Reading a nanobody interface with ribonuclease VapC

An arginine on a loop near the end of the chain stands out in this site on ribonuclease VapC, offering both a long flank to lean on and a charged tip for hydrogen bonds. VapC is our target, and the binder is a nanobody of 123 residues. Every structure and every effect on binding described here is a computed prediction, not a measurement.

Target sequence: MVIIDTNIIIDHLRQRDKKDTDYMILARDSKSELAISVITLQELYSGSSTKKEEAEKLLLASIAPLKILPYTYEVSQFAGEIMRDSEKPIEFADAAIAATTIVYGGQLLTLDKKDFSHIKDLRIRE

Starting binder sequence: EVQLVESGGGLVQPGGSLTLSCAASGFTFRSYNMAWYRQAPGKKRELVAGIIVLGRTTYMDSVKGRFTISRDNAKNSVYLQMNSLRAEDTAVYYCATFYLGYDNEPVPADDLWGQGTLVTVSS

Folding the sequences together gives this model.
Amino acid sequence: MVIIDTNIIIDHLRQRDKKDTDYMILARDSKSELAISVITLQELYSGSSTKKEEAEKLLLASIAPLKILPYTYEVSQFAGEIMRDSEKPIEFADAAIAATTIVYGGQLLTLDKKDFSHIKDLRIRE
Amino acid sequence: EVQLVESGGGLVQPGGSLTLSCAASGFTFRSYNMAWYRQAPGKKRELVAGIIVLGRTTYMDSVKGRFTISRDNAKNSVYLQMNSLRAEDTAVYYCATFYLGYDNEPVPADDLWGQGTLVTVSS
Repeated sequence: MVIIDTNIIIDHLRQRDKKDTDYMILARDSKSELAISVITLQELYSGSSTKKEEAEKLLLASIAPLKILPYTYEVSQFAGEIMRDSEKPIEFADAAIAATTIVYGGQLLTLDKKDFSHIKDLRIRE
Repeated sequence: EVQLVESGGGLVQPGGSLTLSCAASGFTFRSYNMAWYRQAPGKKRELVAGIIVLGRTTYMDSVKGRFTISRDNAKNSVYLQMNSLRAEDTAVYYCATFYLGYDNEPVPADDLWGQGTLVTVSS
């Protein structure tokens, strides 16, 4: 399973030619199940472009093949522990996505590997 | 060279006990969810027990209360303690990595399987 960070989806949506985005390369070449956190869904909908029906339709079409993983009690507790115990400040969404990845036993695909590099037991996809 | 090596299988009488071991190498063991699967002749491979990175365990219904999964990250090993063994537990046992599916079910993560270890429960 590969959990996809929000910035991978945003990058894909912004590109005019979508055939070579990191998202599209993953979707084409991966045999793994592809997923996002429900927190990623919240982040995507916070974009003002989703006020427009055509932009929302493109968003929904792009994420339609993905599993949307819940923000469970176990994930929430662990995300809080990551934020509490980190020597480096971690944003709420990054901690939530990292905790989801670890609990579900997957790998994280992200454009900002350095933001996750200090999280113990997190597998980051190259 | 990623490897999973199962051991501890054998012939045991009904009601007996066995401890299975799985030694892992070639990957960062502590970062992976680990499970035991079994396959009886002519049947599909089925989940027996799983343990996630954070230590939470899951069991198939027929083994709850009889089997205990554990891990030792210092030894890169996962264990299955099998008590009150029954004829229906006769199978080849495999260890594997897993991820949790949408419904929180363990799914084998890769095609990485060891040779397995045979457990025979017979009088």

Numbering is sequential along each chain and follows no antibody scheme. Each mutant is built from the best design so far, called the parent sequence, and compared with it.

The first mutant combines Leu54 to Tyr in CDR2 with Tyr99 to Lys in CDR3. Judged against the parent sequence, it confers greatly diminished predicted binding. In the parent, Leu54 rests against target Phe78, while Tyr99 lies against target Met1 and Glu33 and hydrogen bonds to the latter. The mutant has no reliable modelled placement, and either replacement could be responsible.

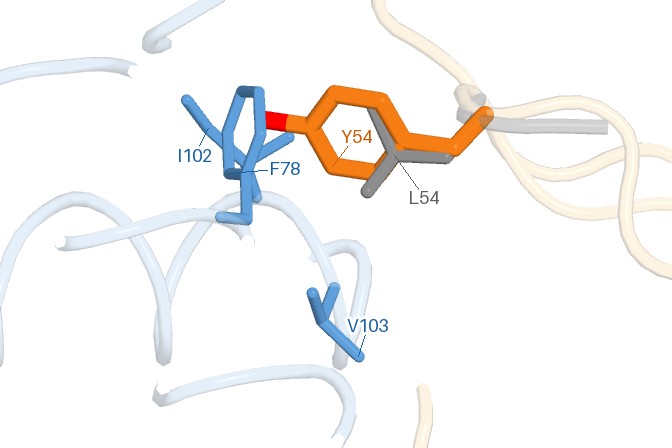
Leu54 to Tyr, overlaid on the parent's pose near target Phe78, Ile102 and Val103, with the old side chain gray, the new one orange and target residues blue. Dashes in these pictures mark polar contacts in a single prediction; the text goes by what most predictions agree on, which may be fewer bonds.

A binder carrying Leu54 to Ala and Tyr99 to Ile is predicted to underperform the parent sequence by a wide margin. Alanine may be too short to reach target Phe78, and isoleucine has no hydroxyl to offer target Glu33. Both reasons are inferences, because the mutant's position on the target is uncertain.

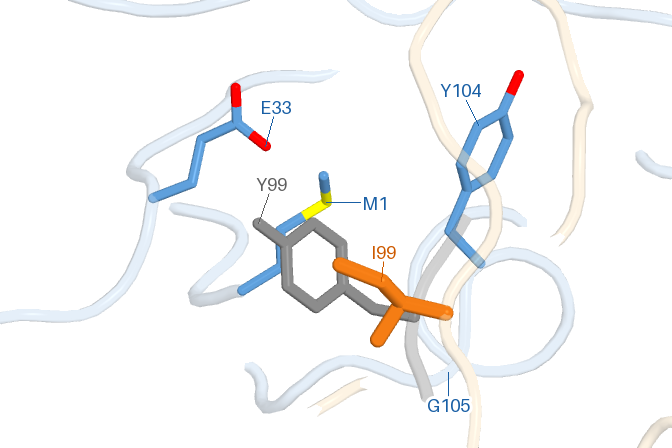
Tyr99 to Ile beside target Met1, Glu33, Tyr104 and Gly105.

Versus the parent sequence, the Asn33 to His mutant in CDR1 is expected to be about an equally good binder. Asparagine only grazes the target from Ile102 to Gly105, whereas histidine hydrogen bonds to the backbone of Val103 and Gly105 and sits against Gly105. The extra contacts bring no clear gain here, so the parent stays.

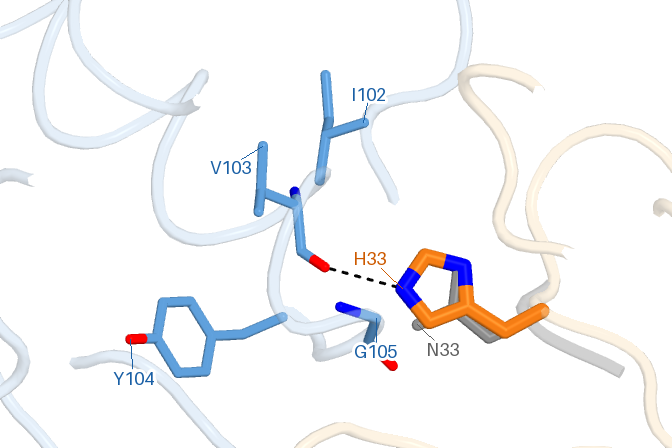
Asn33 to His beside target Ile102, Val103, Tyr104 and Gly105.

In silico, Gly101 to Asp in CDR3 should lower affinity for the target. Gly101 makes only glancing contact with target Tyr104, and the aspartate cannot be placed with confidence, so the contacts do not explain the loss.

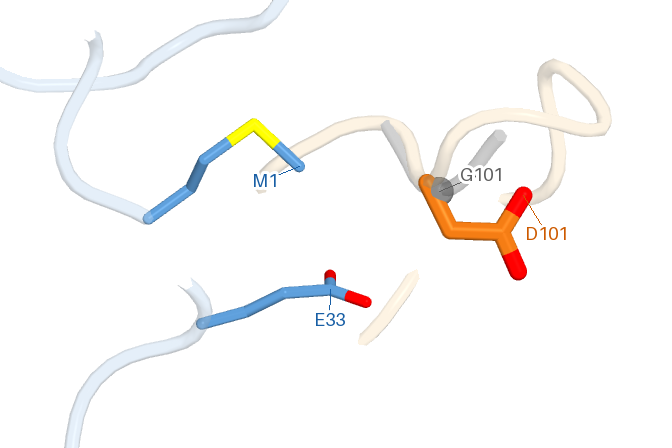
Gly101 to Asp near target Met1 and Glu33.

With Arg30 to Ser and Ser31 to Thr, both in CDR1, predicted affinity decreases. Arg30 forms a salt bridge with target Asp121, and Ser31 nestles against target Asp121 and Arg123, with a backbone hydrogen bond to the latter. The new contacts are uncertain, but losing the charge or crowding the serine's spot could each be costly.

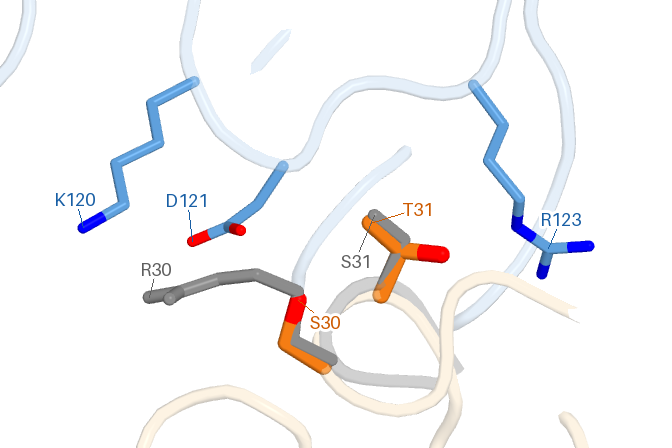
Arg30 to Ser and Ser31 to Thr near target Lys120, Asp121 and Arg123.

Tyr99 to Val is expected to leave the binder holding the target less tightly. No dependable structure emerges, but this single replacement shows that position 99 matters in its own right. A short, branched side chain probably cannot cover target Met1 and Glu33 as the ring does.

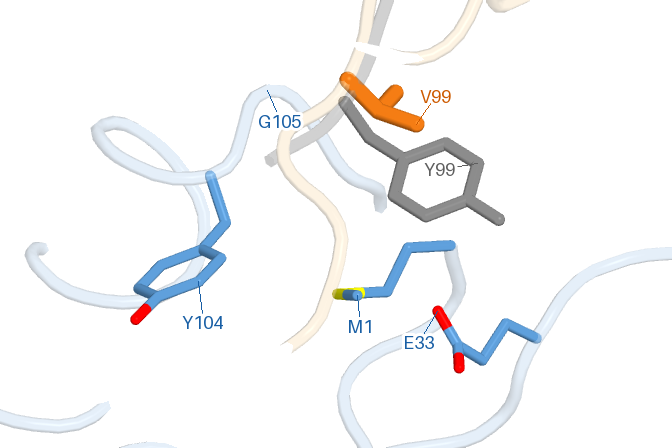
Tyr99 to Val beside target Met1, Glu33, Tyr104 and Gly105.

Judged against the parent sequence, Ala109 to Asp in CDR3 confers improved predicted binding. Alanine has no consistent contact with the target, while aspartate just reaches target Met1. The carboxylate may be drawn to the positive amino terminus there, although so light a contact cannot establish this. Asp109 joins the parent sequence.

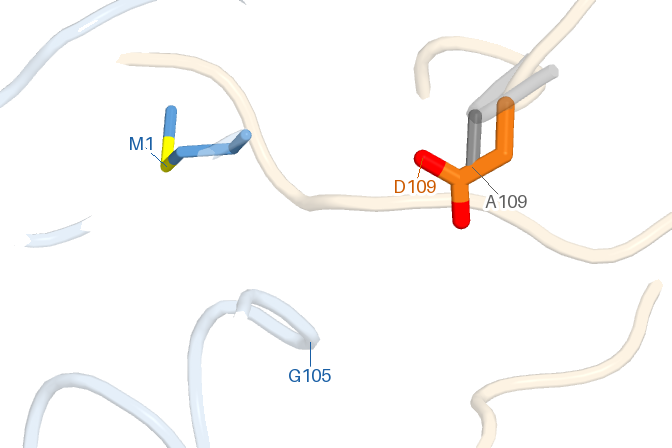
Ala109 to Asp near target Met1 and Gly105.

The mutant carrying Tyr99 to Lys alone falls far short of the new parent in computed binding. Tyr99 still lies against target Met1 and Glu33 in that parent. Lysine might seem a natural partner for the glutamate, yet it yields no convincing complex, which suggests that opposite charge cannot substitute for the ring's fit.

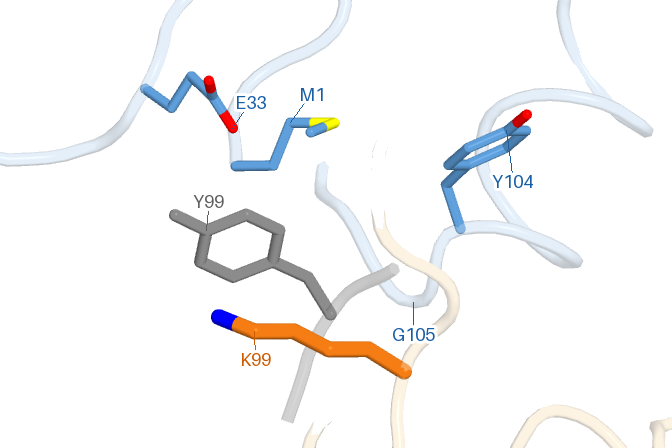
Tyr99 to Lys beside target Met1, Glu33, Tyr104 and Gly105.

Versus the parent sequence, the mutant with Asn33 to Ser and Tyr99 to Arg is predicted to be much the weaker binder. Its contacts are unresolved. Giving up the ring against target Met1 and Glu33 is a plausible cause, though shortening binder residue 33 may contribute.

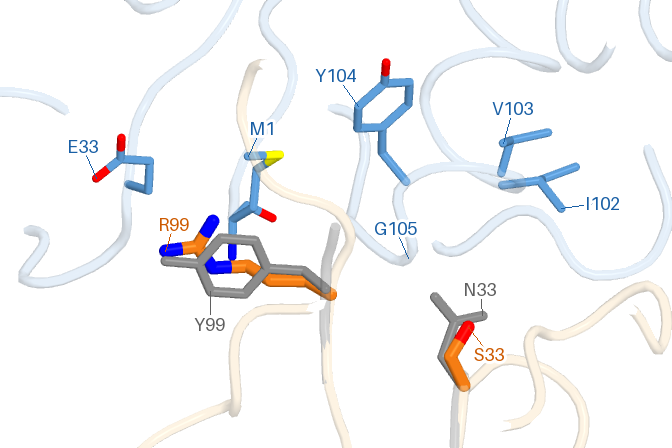
Asn33 to Ser and Tyr99 to Arg, overlaid on the parent's pose near target Met1, Glu33 and Ile102 to Gly105.

By computation, Arg30 to Glu should lower affinity sharply. Arg30 sits close to the like charge of target Lys120, but it also pairs with target Asp121. The mutant cannot be positioned reliably. The likely lesson is that the salt bridge outweighs the repulsion, and that glutamate sets one acid against another.

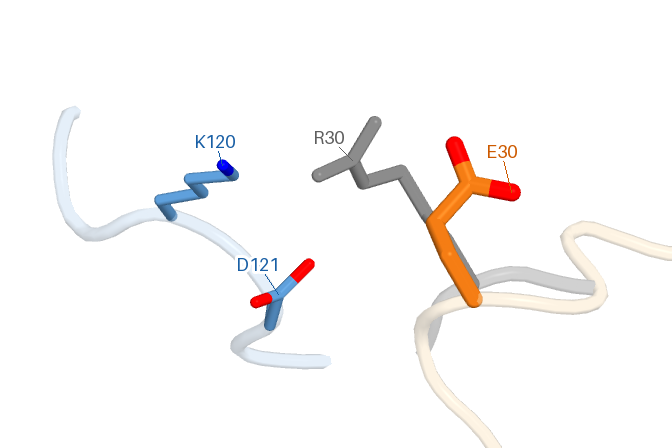
Arg30 to Glu near target Lys120 and Asp121.

With Asn33 to His and Gly101 to Asp together, predicted affinity increases. Histidine again turns a faint contact into hydrogen bonds with the backbone of target Val103 and Gly105. Asp101 brushes target Met1 and Glu33 as well as Tyr104. Earlier, before Asp109 was present, the histidine alone was neutral and the aspartate alone unfavorable, so the gain seems to depend on their pairing, on Asp109, or on both. The two replacements are carried forward.

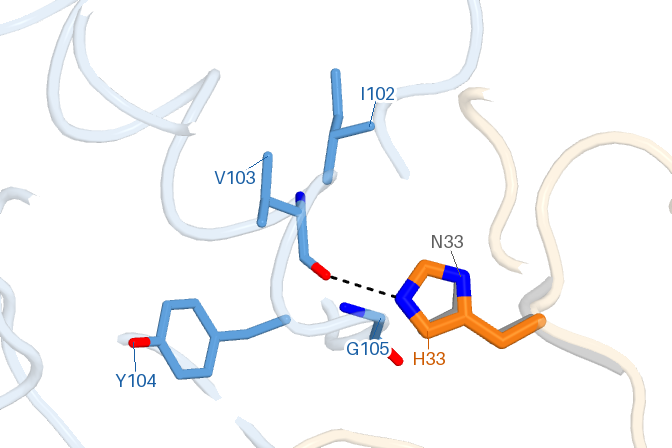
Asn33 to His in the double mutant, beside target Ile102, Val103, Tyr104 and Gly105.

Ser31 to Asn with His33 to Asn is expected to leave the binder attached far less tightly. The second replacement removes the histidine that bonds to the target backbone, and the first adds bulk where serine meets target Arg123. The mutant has no trustworthy structure, and the two effects cannot be separated.

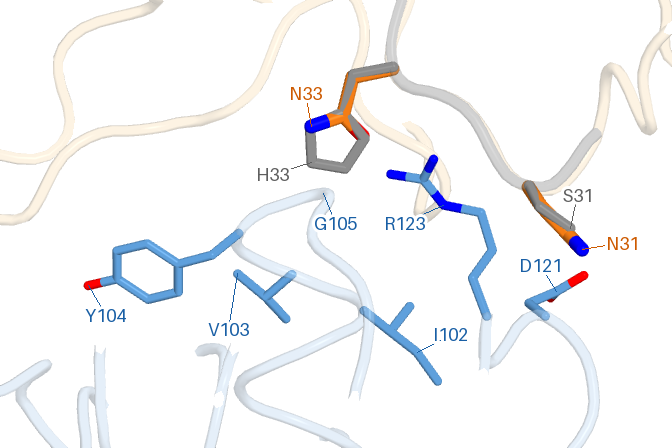
Ser31 to Asn and His33 to Asn near target Ile102 to Gly105, Asp121 and Arg123.

Judged against the parent sequence, Tyr99 to Met confers much poorer predicted binding. Here the parent's tyrosine leans on target Met1 and hydrogen bonds to target Glu33. The new side chain's placement is unclear, but length and hydrophobicity apparently do not make up for a flat ring tipped with a hydroxyl.

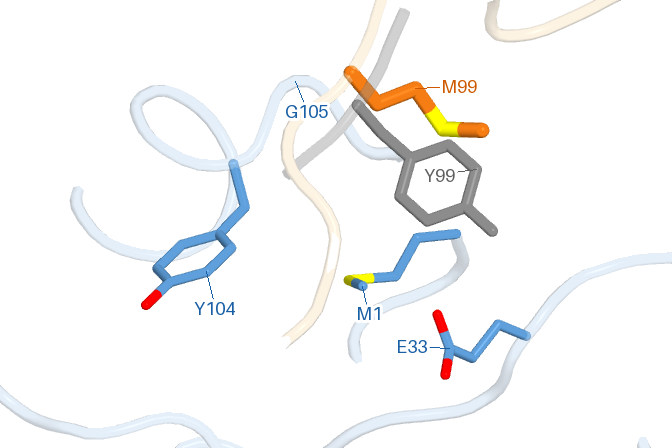
Tyr99 to Met beside target Met1, Glu33, Tyr104 and Gly105.

A binder carrying Tyr102 to Phe in CDR3 is modelled to underperform the parent sequence severely. The tyrosine skims target Glu33 and the stretch from Lys67 to Pro70, whereas phenylalanine settles against target Leu69. That looks like a reasonable hydrophobic pairing, so the contacts leave this large loss unexplained.

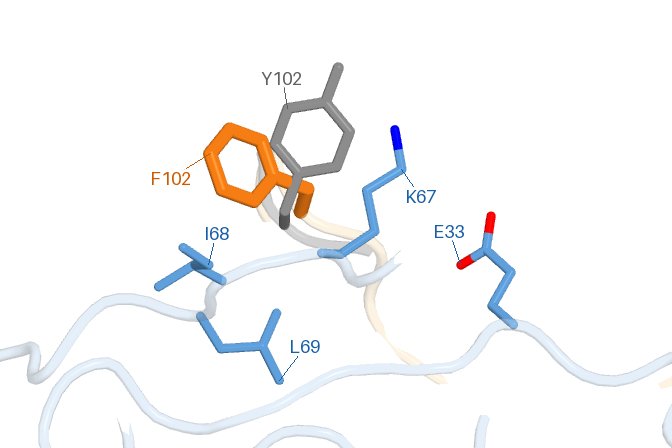
Tyr102 to Phe near target Glu33, Lys67, Ile68 and Leu69.

Versus the parent sequence, the Tyr102 to Gly mutant is predicted to be the stronger binder. Glycine makes only light contact with target Met1, Glu33 and Leu69. Since it fares better than either aromatic residue, the loop may benefit from less bulk or a freer backbone here. Gly102 enters the parent sequence.

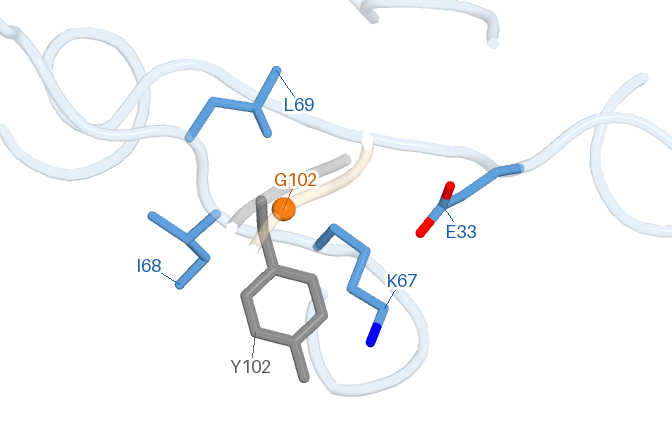
Tyr102 to Gly near target Glu33, Lys67, Ile68 and Leu69.

In silico, Ser31 to Lys should greatly reduce affinity. Lysine still lies against target Asp121 and Arg123, but the backbone hydrogen bond to Arg123 disappears. Elsewhere, binder Tyr99 loses its hydrogen bond to target Glu33, and binder Arg30 is no longer close to target Lys120. The long side chain may be shifting the binder as a whole.

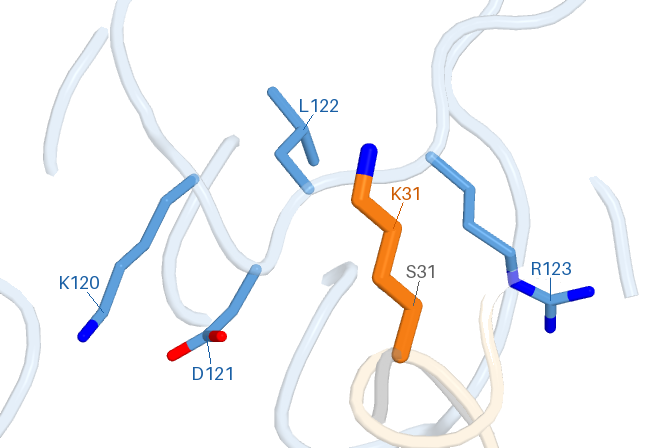
Ser31 to Lys near target Lys120, Asp121, Leu122 and Arg123.

With Tyr32 to Thr in CDR1 and Ile52 to Phe in CDR2, predicted affinity drops steeply. Tyr32 both rests on target Arg123 and hydrogen bonds to it, while Ile52 scarcely meets target Glu74. The mutant's arrangement is uncertain, and either the lost arginine contact or the added bulk at position 52 could be at fault.

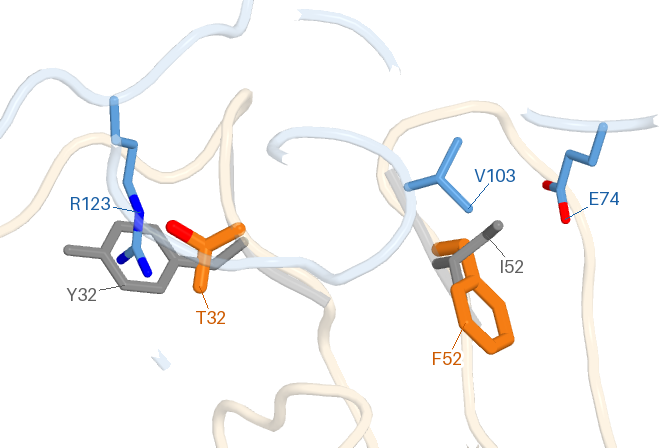
Tyr32 to Thr and Ile52 to Phe near target Glu74, Val103 and Arg123.

The best design of the series carries Asn33 to His, Gly101 to Asp, Tyr102 to Gly and Ala109 to Asp. Its predicted binding is far better than that of the starting sequence, and its interface is modelled with moderate confidence.

Final binder sequence: EVQLVESGGGLVQPGGSLTLSCAASGFTFRSYHMAWYRQAPGKKRELVAGIIVLGRTTYMDSVKGRFTISRDNAKNSVYLQMNSLRAEDTAVYYCATFYLDGDNEPVPDDDLWGQGTLVTVSS

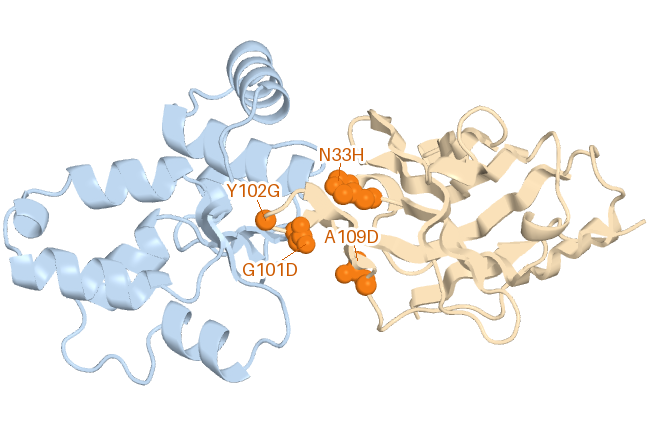
The whole final complex, with the target pale blue, the binder pale orange and the side chains that differ from the start as orange spheres.

Against this target, the predictions favor a CDR1 with a positive Arg30 for target Asp121, a small Ser31 and an aromatic Tyr32 against target Arg123, and His33 bonding to the backbone of target Val103 and Gly105. In CDR2, hydrophobic Val53 and Leu54 meet target Ile102 and Phe78, and Arg56 pairs with target Glu74, although none of the three is tested alone.

In CDR3, the predictions favor tyrosine at position 99 against target Met1 and Glu33, next to Leu100, which pairs backbone to backbone with target Tyr104. They also favor glycine at binder position 102, aspartate at 109, and aspartate at 101 when His33 and Asp109 accompany it. They argue against an acid at binder position 30, a long side chain at 31, aliphatic or basic substitutes at 99, and phenylalanine at 102.